# Recognition of a charged helical face on DarP

A phenylalanine flanked by leucines and arginines marks this site on DarP, a dual-action ribosomal maturation protein from a gammaproteobacterium. Its partner here is a helical minibinder of 63 residues. Every structure and outcome described below is computed, and none is measured.

Target sequence: MTTDDGDTPVSKSQRKRDALALQALADEMVRLSPVELAGVPLPADLRDGVSSARALRRGAYQRQVRYLGRLLRDIDVAPIRSAVDAHRNTSHADKARLKRLERWRERLMEEGDGAVAELLDEYAHADAQQLRQLLRNARKEQAADRPPRSLRLLFRFLREL

Starting binder: MLTQEEKEKIADELQLAHFEGSYAVKQEVKKKTGGNKEAMEAVEKAIDEAYDILLEARREILA

Predicted starting complex, target first:
């Protein structure tokens, strides 16, 4: 019986997953703003390649992302991954906060007292009288096709909770 | 050249305009389509994508 040290190679599936992870990292970098990208510790050739990808469409984009993934194999990506994740996490948190405010606005305008009660359960310090006043005014403005001044005040109220 | 205070005011107005606009657009589509599921999903997707653009623009303004 022959012993073959090659019988335990890195699997085809593992190499594919590793390659796709690096392509995903490249794709994430292309999605960063120029200011955010400037903060990522990239070698010049990678930085140029990421910047160039922003102008590419469809198939050319995918080929460029694949190429960037190959370049990433040859360097230590941990600092790059760290920087990208920090920007991603901050952006996701900011977006989640804004979407939460939008959901509260919708529920308060559509459900009325039920949504108010739920909000007050979650934010016990919130001024219920002020909230109800803002909602009454916002509904009046919407019904009259008037400028949504009370929606601006409602947004500020919700943002400050 | 804008001051930091002016940058913050512009960034705040952008956020408020998006908040007001997204509500108005969703209500108009809901009214005109009777709350058609595909139409409402499309407008919600567009609003979600606009949040990404808004947050990027805010960062650039405040930088």
């Amino acid at each position: 019986m022959t012993t073959d040290d090659g019988d335990t190679p890195v699997s085809k599936s593992q190499r594919k997953r590793d390659a796709l992870a690096l392509q995903a990292l490249a794709d994430e970098m292309v999605r960063l703003s120029p200011v955010e990208l400037a903060g990522v510790p990239l070698p010049a050739d990678l930085r140029d390649g990421v910047s160039s990808a922003r102008a590419l469409r469809r198939g050319a984009y995918q080929r460029q992302v694949r190429y960037l993934g190959r370049l990433l194999r040859d360097i230590d990506v941990a600092p790059i991954r760290s920087a990208v994740d920090a920007h991603r996490n901050t952006s996701h948190a900011d977006k989640a906060r804004l979407k939460r405010l939008e959901r509260w606005r919708e529920r308060l305008m559509e459900e009325g007292d039920g949504a108010v009660a739920e909000l007050l359960d979650e934010y016990a310090h919130a001024d219920a009288q002020q909230l109800r006043q803002l909602l009454r005014n916002a509904r009046k403005e919407q019904a009259a096709d008037r400028p949504p001044r009370s929606l601006r005040l409602l947004f500020r109220f919700l943002r400050e909770l | 050249m804008l001051t930091q205070e002016e940058k913050e005011k512009i960034a705040d107005e952008l956020q408020l305009a998006h908040f007001e606009g997204s509500y108005a657009v969703k209500q108009e589509v809901k009214k005109k389509t009777g709350g058609n599921k595909e139409a409402m999903e499309a407008v919600e997707k567009a609003i979600d994508e606009a949040y990404d653009i808004l947050l990027e623009a805010r960062r650039e303004i405040l930088a």

That phenylalanine is the target's Phe155. The binder's first helix meets it through Gln15, Leu16 and Phe19, while the second lies across the target's Lys95, Leu98 and Lys99. Each variant is made from, and compared with, the template, meaning the best design so far.

## Asp12Glu/Gln15Met/Glu20Ala/Lys26Arg

Binding after these first-helix swaps is predicted to be worse than the template's. In the template, Asp12 pairs with the target's Arg156 and Arg159, Gln15 hydrogen-bonds to Arg159, and Glu20 and Lys26 form salt bridges with the target's Arg152 and Glu106, respectively. The variant cannot be placed reliably, so the cause stays open.

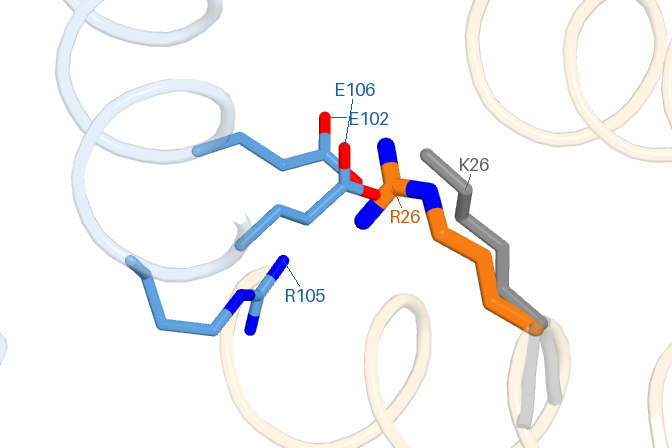
Lys26Arg, laid onto the earlier pose near the target's Glu102, Arg105 and Glu106, with the old side chain gray, the new one orange and target residues blue. Each close-up shows one of several predicted models, with close polar atoms joined by dashes; the text counts only contacts that most of the models share.

## Asp12Trp/Phe19Tyr/Glu20Gln/Asp52Asn

This variant trails the template in predicted binding. It removes acids facing the target's Arg156, Arg159, Arg152 and Lys95, and adds a hydroxyl to the ring beside the target's Phe155. Lost charge pairing may matter, but no dependable pose is available to confirm it.

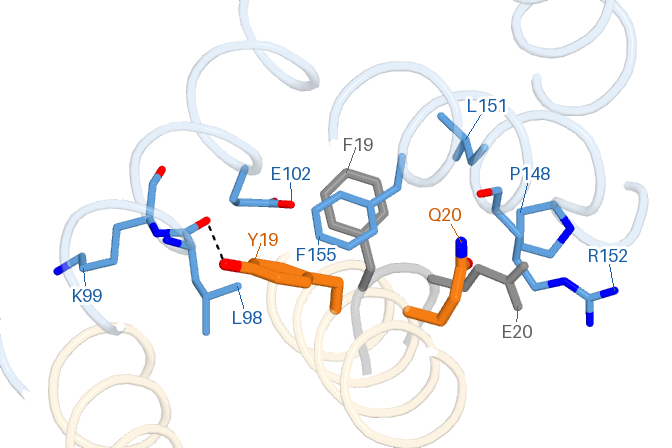
Phe19Tyr and Glu20Gln with the target's Leu98, Glu102, Arg152 and Phe155.

## Ser22Ala

The swap is predicted to make little difference. The binder's Ser22 hydrogen-bonds to the target's Glu102, whereas alanine makes no lasting contact. Tyr51 also loses its bond to that glutamate, suggesting that these bonds contribute little here.

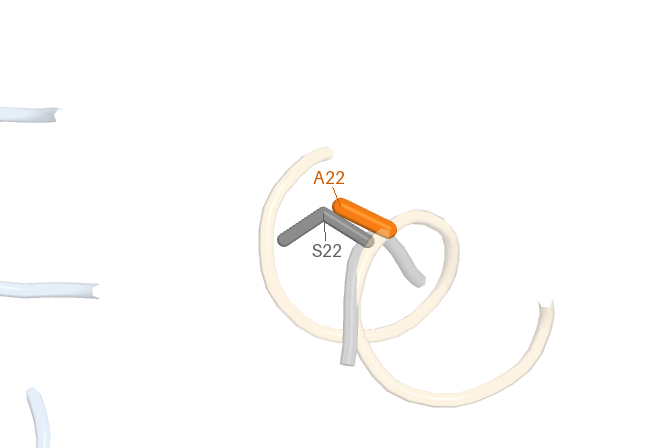
Ser22Ala, with the old binder laid onto the new pose and no target residue near enough to draw.

## Glu13Asp/Asp52Asn/Leu55Gln/Arg59Ser

Predicted binding is poorer after these swaps. The template's Glu13, Asp52 and Arg59 pair with the target's Arg152, Lys95 and Glu36, respectively, and its Leu55 rests against Asp94, Lys95 and Leu98. Making the second helix less charged and less hydrophobic may loosen it, though the pose is too uncertain to tell.

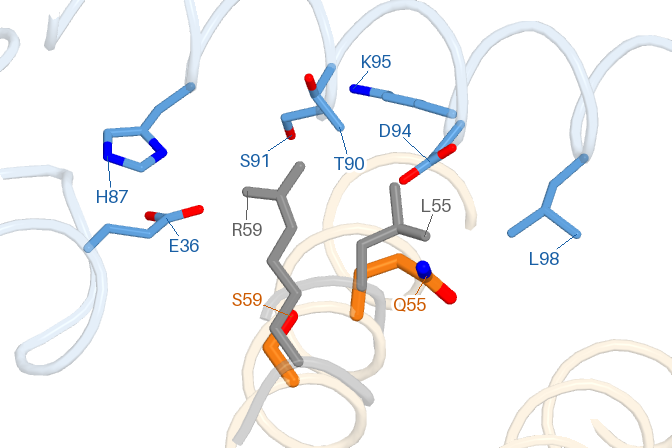
Arg59Ser and Leu55Gln, laid onto the earlier pose near the target's Glu36, Asp94, Lys95 and Leu98.

## Lys26Ala

The variant resembles the template in computed binding. Alanine gives up the salt bridge from the binder's Lys26 to the target's Glu106. Such pairs often yield little when water competes for both charges.

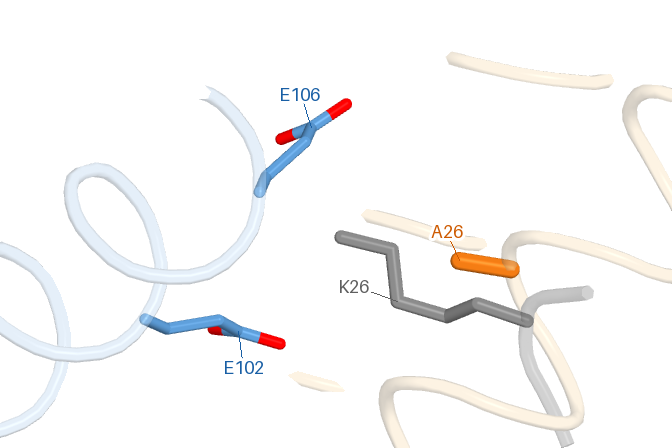
Lys26Ala with the target's Glu102 and Glu106.

## Leu54Met

This second-helix swap appears neutral in the prediction. Neither side chain steadily engages the target, and the binder's Ser22 again loses its bond to the target's Glu102 without evident cost. The starting design remains the template.

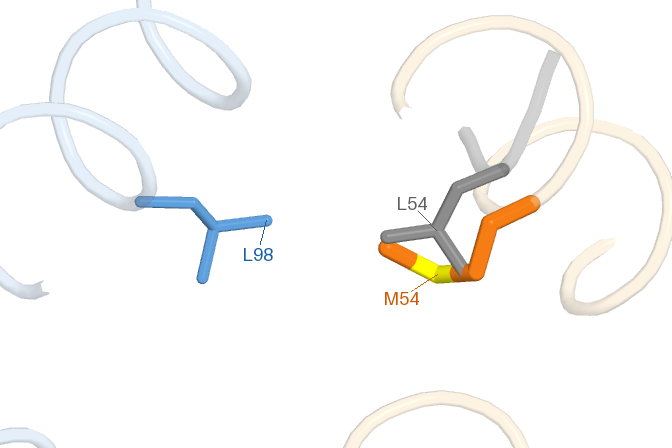
Leu54Met with the target's Leu98.

## Glu20Leu

Binding after this swap is predicted to be far better than the template's. The binder's Glu20 lies against the target's Pro148 and forms a salt bridge with Arg152. Leucine gives up the bridge but touches both residues and adds Leu151. Proline, leucine and an arginine's carbon stem probably form a patch better suited to hydrocarbon than to a carboxylate.

Elsewhere, the binder's His18, Phe19 and Ser22 gain contacts with the target's Glu102, Leu158 and Arg105, respectively. This variant becomes the template.

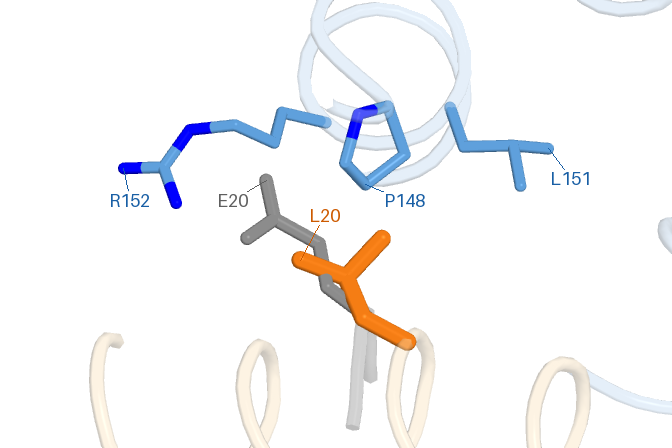
Glu20Leu with the target's Pro148, Leu151 and Arg152.

## His18Met/Leu20Phe/Tyr23Phe/Ala63Glu

The variant falls far behind the template in predicted binding and has no trustworthy pose. It removes the groups through which His18 and Tyr23 hydrogen-bond to the target's Glu102 and Gln142. It also enlarges residue 20 and charges the binder's terminal residue, formerly beside the target's Val35. These effects cannot be separated.

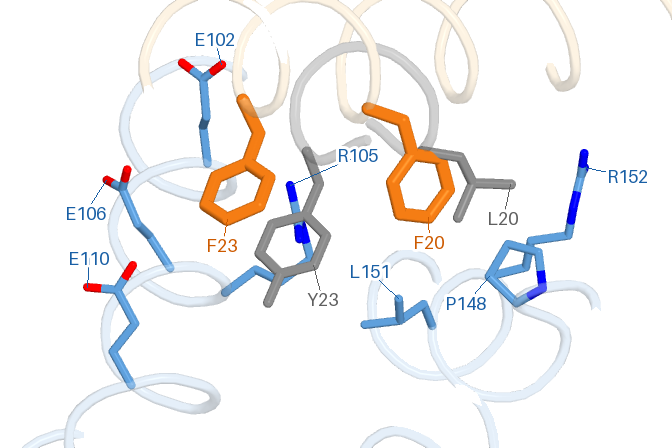
Tyr23Phe and Leu20Phe with the target's Arg105, Pro148, Leu151 and Arg152.

## Leu16Asp

The swap is predicted to hurt badly. The binder's Leu16 covers the target's Arg152 and Phe155, while aspartate instead pairs with Arg159. The binder's Asp12 loses its own bridge to that arginine, Glu13 parts from the target's Arg156, and His18 from Glu102. On this template, the new pair apparently fails to repay those losses.

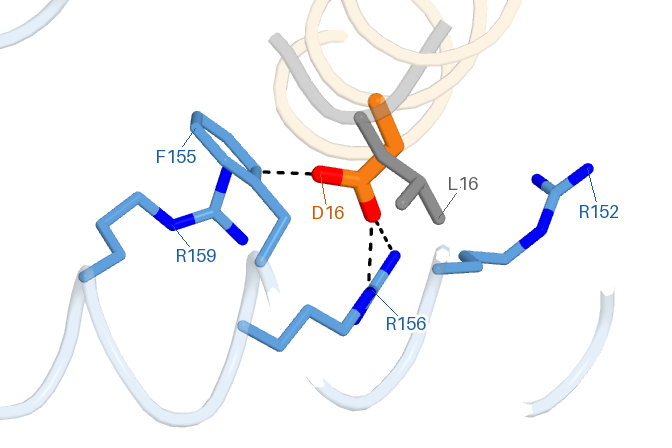
Leu16Asp with the target's Arg152, Phe155, Arg156 and Arg159.

## Glu13Tyr/Tyr23Glu/Lys30Arg/Arg59Glu

Modelled binding after these swaps is worse than the template's. The binder shifts, and its residues 13, 23 and 30 disengage, while residue 59 trades the target's Glu36 for Lys95. Losing the tyrosine ring from the target's Arg105, Met109 and Leu151 is one plausible cause among several.

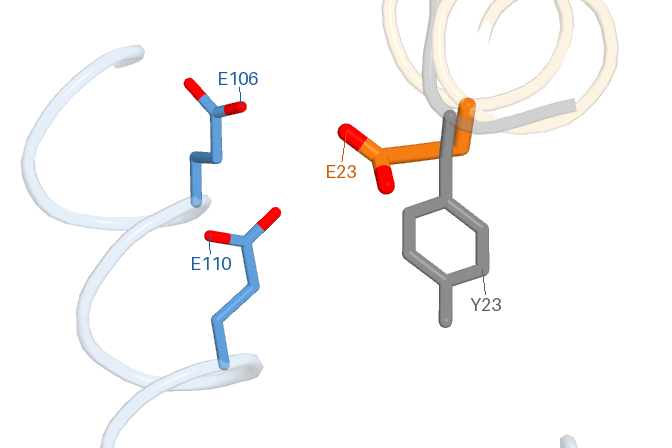
Tyr23Glu near the target's Glu106 and Glu110, with the old binder laid onto the new pose.

## His18Tyr

This variant's predicted binding lags far behind the template's. The binder's histidine hydrogen-bonds to the target's Glu102, and with tyrosine no convincing pose emerges. The longer side chain may fit poorly here, although no contacts are available to show how.

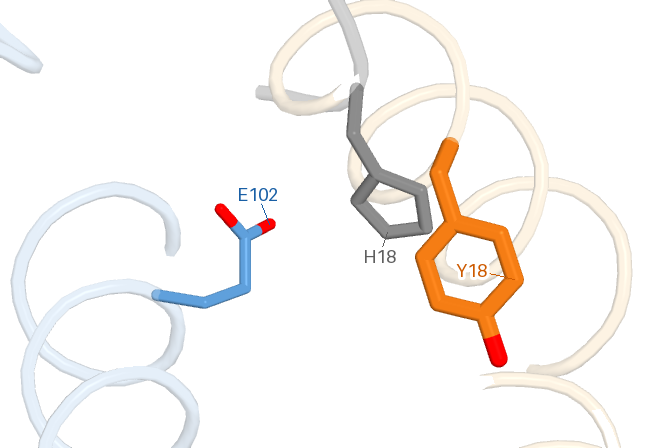
His18Tyr with the target's Glu102.

## Leu20Val

The swap leaves expected binding about the same. Like leucine, valine touches the target's Pro148, Leu151 and Arg152, so a smaller aliphatic group seems sufficient. The binder's Tyr23 loses its hydrogen bond to the target's Gln142 with no clear penalty.

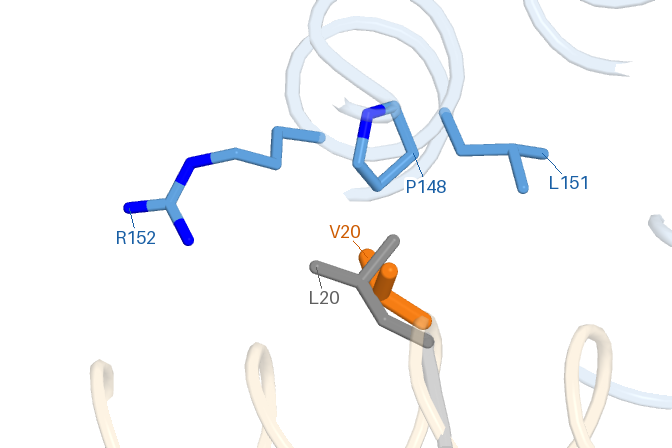
Leu20Val with the target's Pro148, Leu151 and Arg152.

## Leu20Trp

Binding with tryptophan is predicted to be far worse than the template's. The indole reaches the target's Pro148 and Leu151 but not Arg152. The binder's Tyr23 leaves Leu151 and meets the target's Glu106, while Phe19 loses Leu158. The large ring probably displaces its neighbors, so hydrophobicity alone seems insufficient.

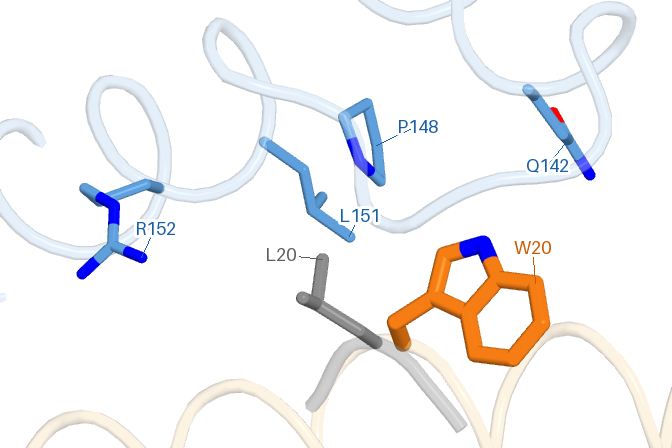
Leu20Trp with the target's Gln142, Pro148, Leu151 and Arg152.

## Asp52Glu

The variant matches the template in predicted binding. Glutamate preserves the salt bridge to the target's Lys95 and also lies against that lysine, while the binder's Asp48 loses its bridge there. A flexible lysine can evidently accommodate either acid.

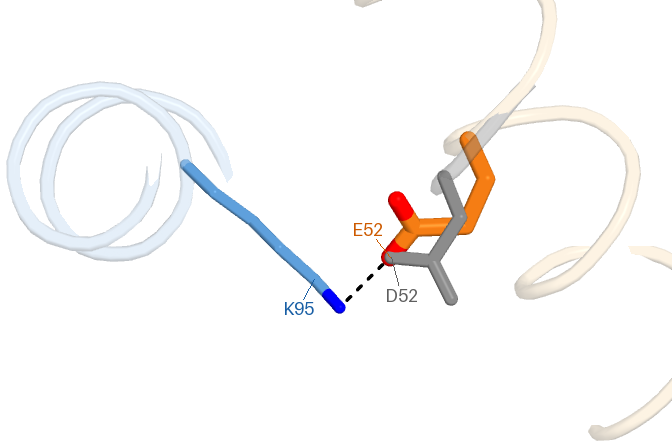
Asp52Glu with the target's Lys95.

## Leu16Phe/His18Phe/Leu20Glu/Ala63Gln

These swaps are predicted to do considerable harm. The binder's Phe16 keeps leucine's partners, but Phe18 cannot hydrogen-bond to the target's Glu102. Glu20 only grazes the target's Pro148 and Arg152, and Gln63 brushes Ser33 and Pro34. Reversing the favorable swap at position 20 probably contributes.

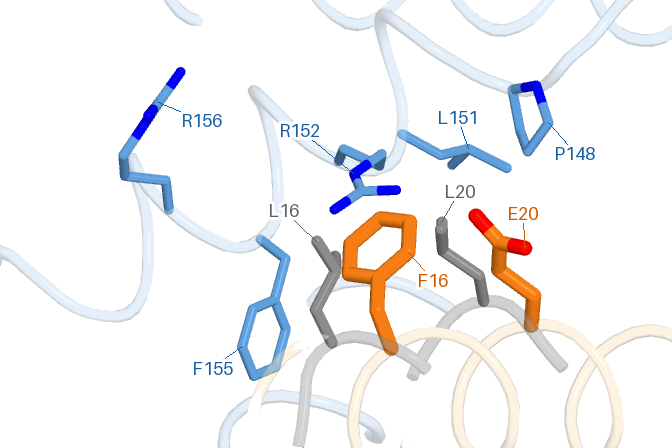
Leu16Phe and Leu20Glu with the target's Pro148, Leu151, Arg152, Phe155 and Arg156.

## Phe19Met/Lys26Leu/Lys32Ala/Tyr51Arg

Predicted binding after these swaps is better than the template's. The binder's flexible Met19 retains most of phenylalanine's contacts, including the backbone hydrogen bond to the target's Arg105, and exchanges Leu158 for Leu98. Arg51 still lies along the target's Lys95, Leu98 and Lys99, and adds a salt bridge to Glu102 despite the nearby positive charges.

Leu26 gives up the bridge to the target's Glu106 but ends a like-charge approach to Arg105. Residue 32 stays out of contact. No swap can be credited alone, and all four pass into the new template.

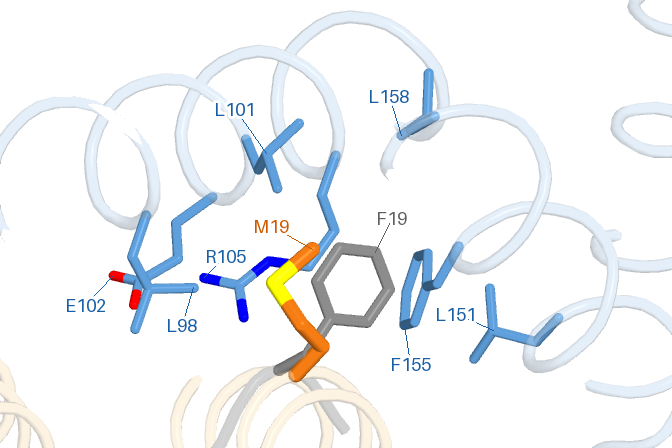
Phe19Met with the target's Leu98, Leu101, Glu102, Arg105, Phe155 and Leu158.

## His18Tyr/Ser22Asp/Glu56Gln/Arg58Tyr

The variant trails the template by a wide margin in predicted binding. The binder's Tyr18 keeps histidine's contacts with the target's Leu98 and Glu102, so these do not explain the decline. Asp22 pairs with the target's Arg105 but sits near the like-charged Glu102, and Met19 loses its packing against that arginine. Gln56 hydrogen-bonds to the target's backbone at Arg31, while residue 58 remains uninvolved. Repulsion at position 22 may contribute, but His18Tyr also fared badly alone.

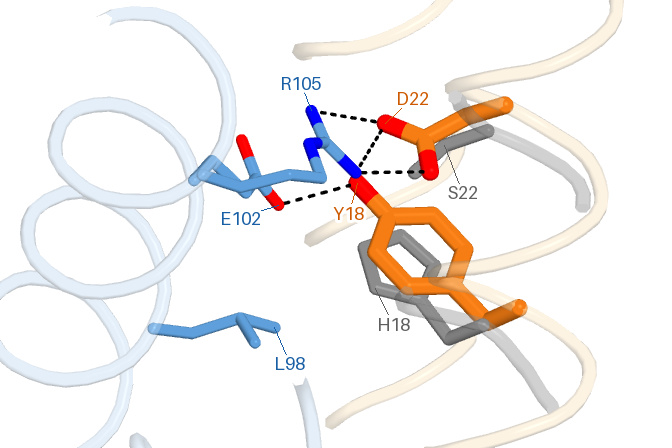
His18Tyr and Ser22Asp with the target's Leu98, Glu102 and Arg105.

## Leu16Asp

On the present template, this swap is predicted to help. Aspartate again trades packing against the target's Arg152 and Phe155, and here Arg156, for a salt bridge to Arg159. The binder's Glu13 and Asp48 lose salt bridges, but this time Asp12 stays paired with Arg159 and His18 with the target's Glu102.

Their survival may explain the reversal. The worth of a swap evidently depends on its surroundings, and this one is carried forward.

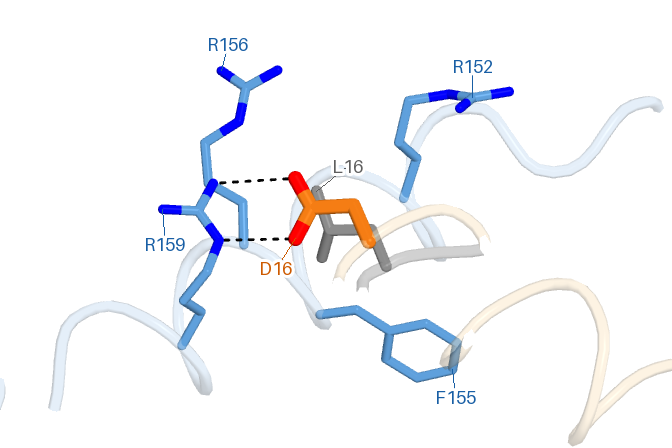
Leu16Asp with the target's Arg152, Phe155, Arg156 and Arg159.

## The resulting design

The best design overall carries Leu16Asp/Phe19Met/Glu20Leu/Lys26Leu/Lys32Ala/Tyr51Arg. Its interface is modelled with confidence, and its predicted binding is far better than the starting binder's.

Final binder: MLTQEEKEKIADELQDAHMLGSYAVLQEVKKATGGNKEAMEAVEKAIDEARDILLEARREILA

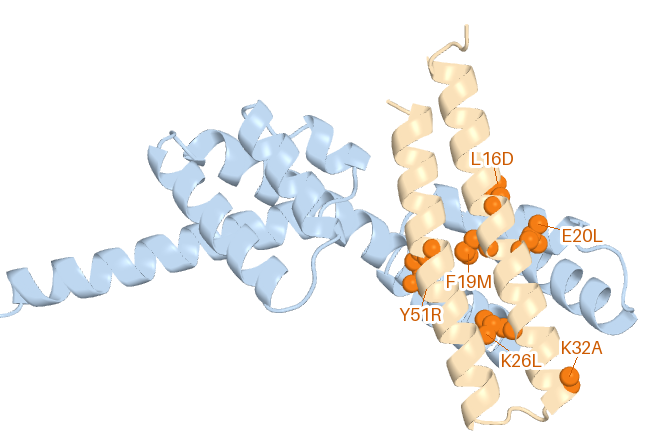
The final complex, with the target pale blue, the binder pale orange and side chains that differ from the start as orange spheres.

## What DarP asks of a binder

The predictions favor a hydrophobic center on the binder's first helix. Position 20 gives the clearest evidence, preferring leucine or valine against the target's Pro148, Leu151 and Arg152. Methionine or phenylalanine at 19 and tyrosine at 23 extend the contact across the target's Arg105 and Phe155, although neither position is varied alone. Histidine at 18 is favored beside the target's Glu102.

Around this center, the favored design matches charges. The binder's Asp12 and Asp16 face the target's Arg159, Arg51 meets Glu102, and Arg59 meets Glu36. Either acid at 52 serves the target's Lys95, with the binder's Leu55 covering Leu98 nearby. Positions 22 and 26 tolerate alanine in the starting design, and 54 accepts methionine.

The predictions disfavor glutamate or tryptophan at 20 and tyrosine at 18. Aspartate at 16 is favored only in the design that already carries Phe19Met/Lys26Leu/Lys32Ala/Tyr51Arg, where the neighboring bonds to the target's Arg159 and Glu102 survive.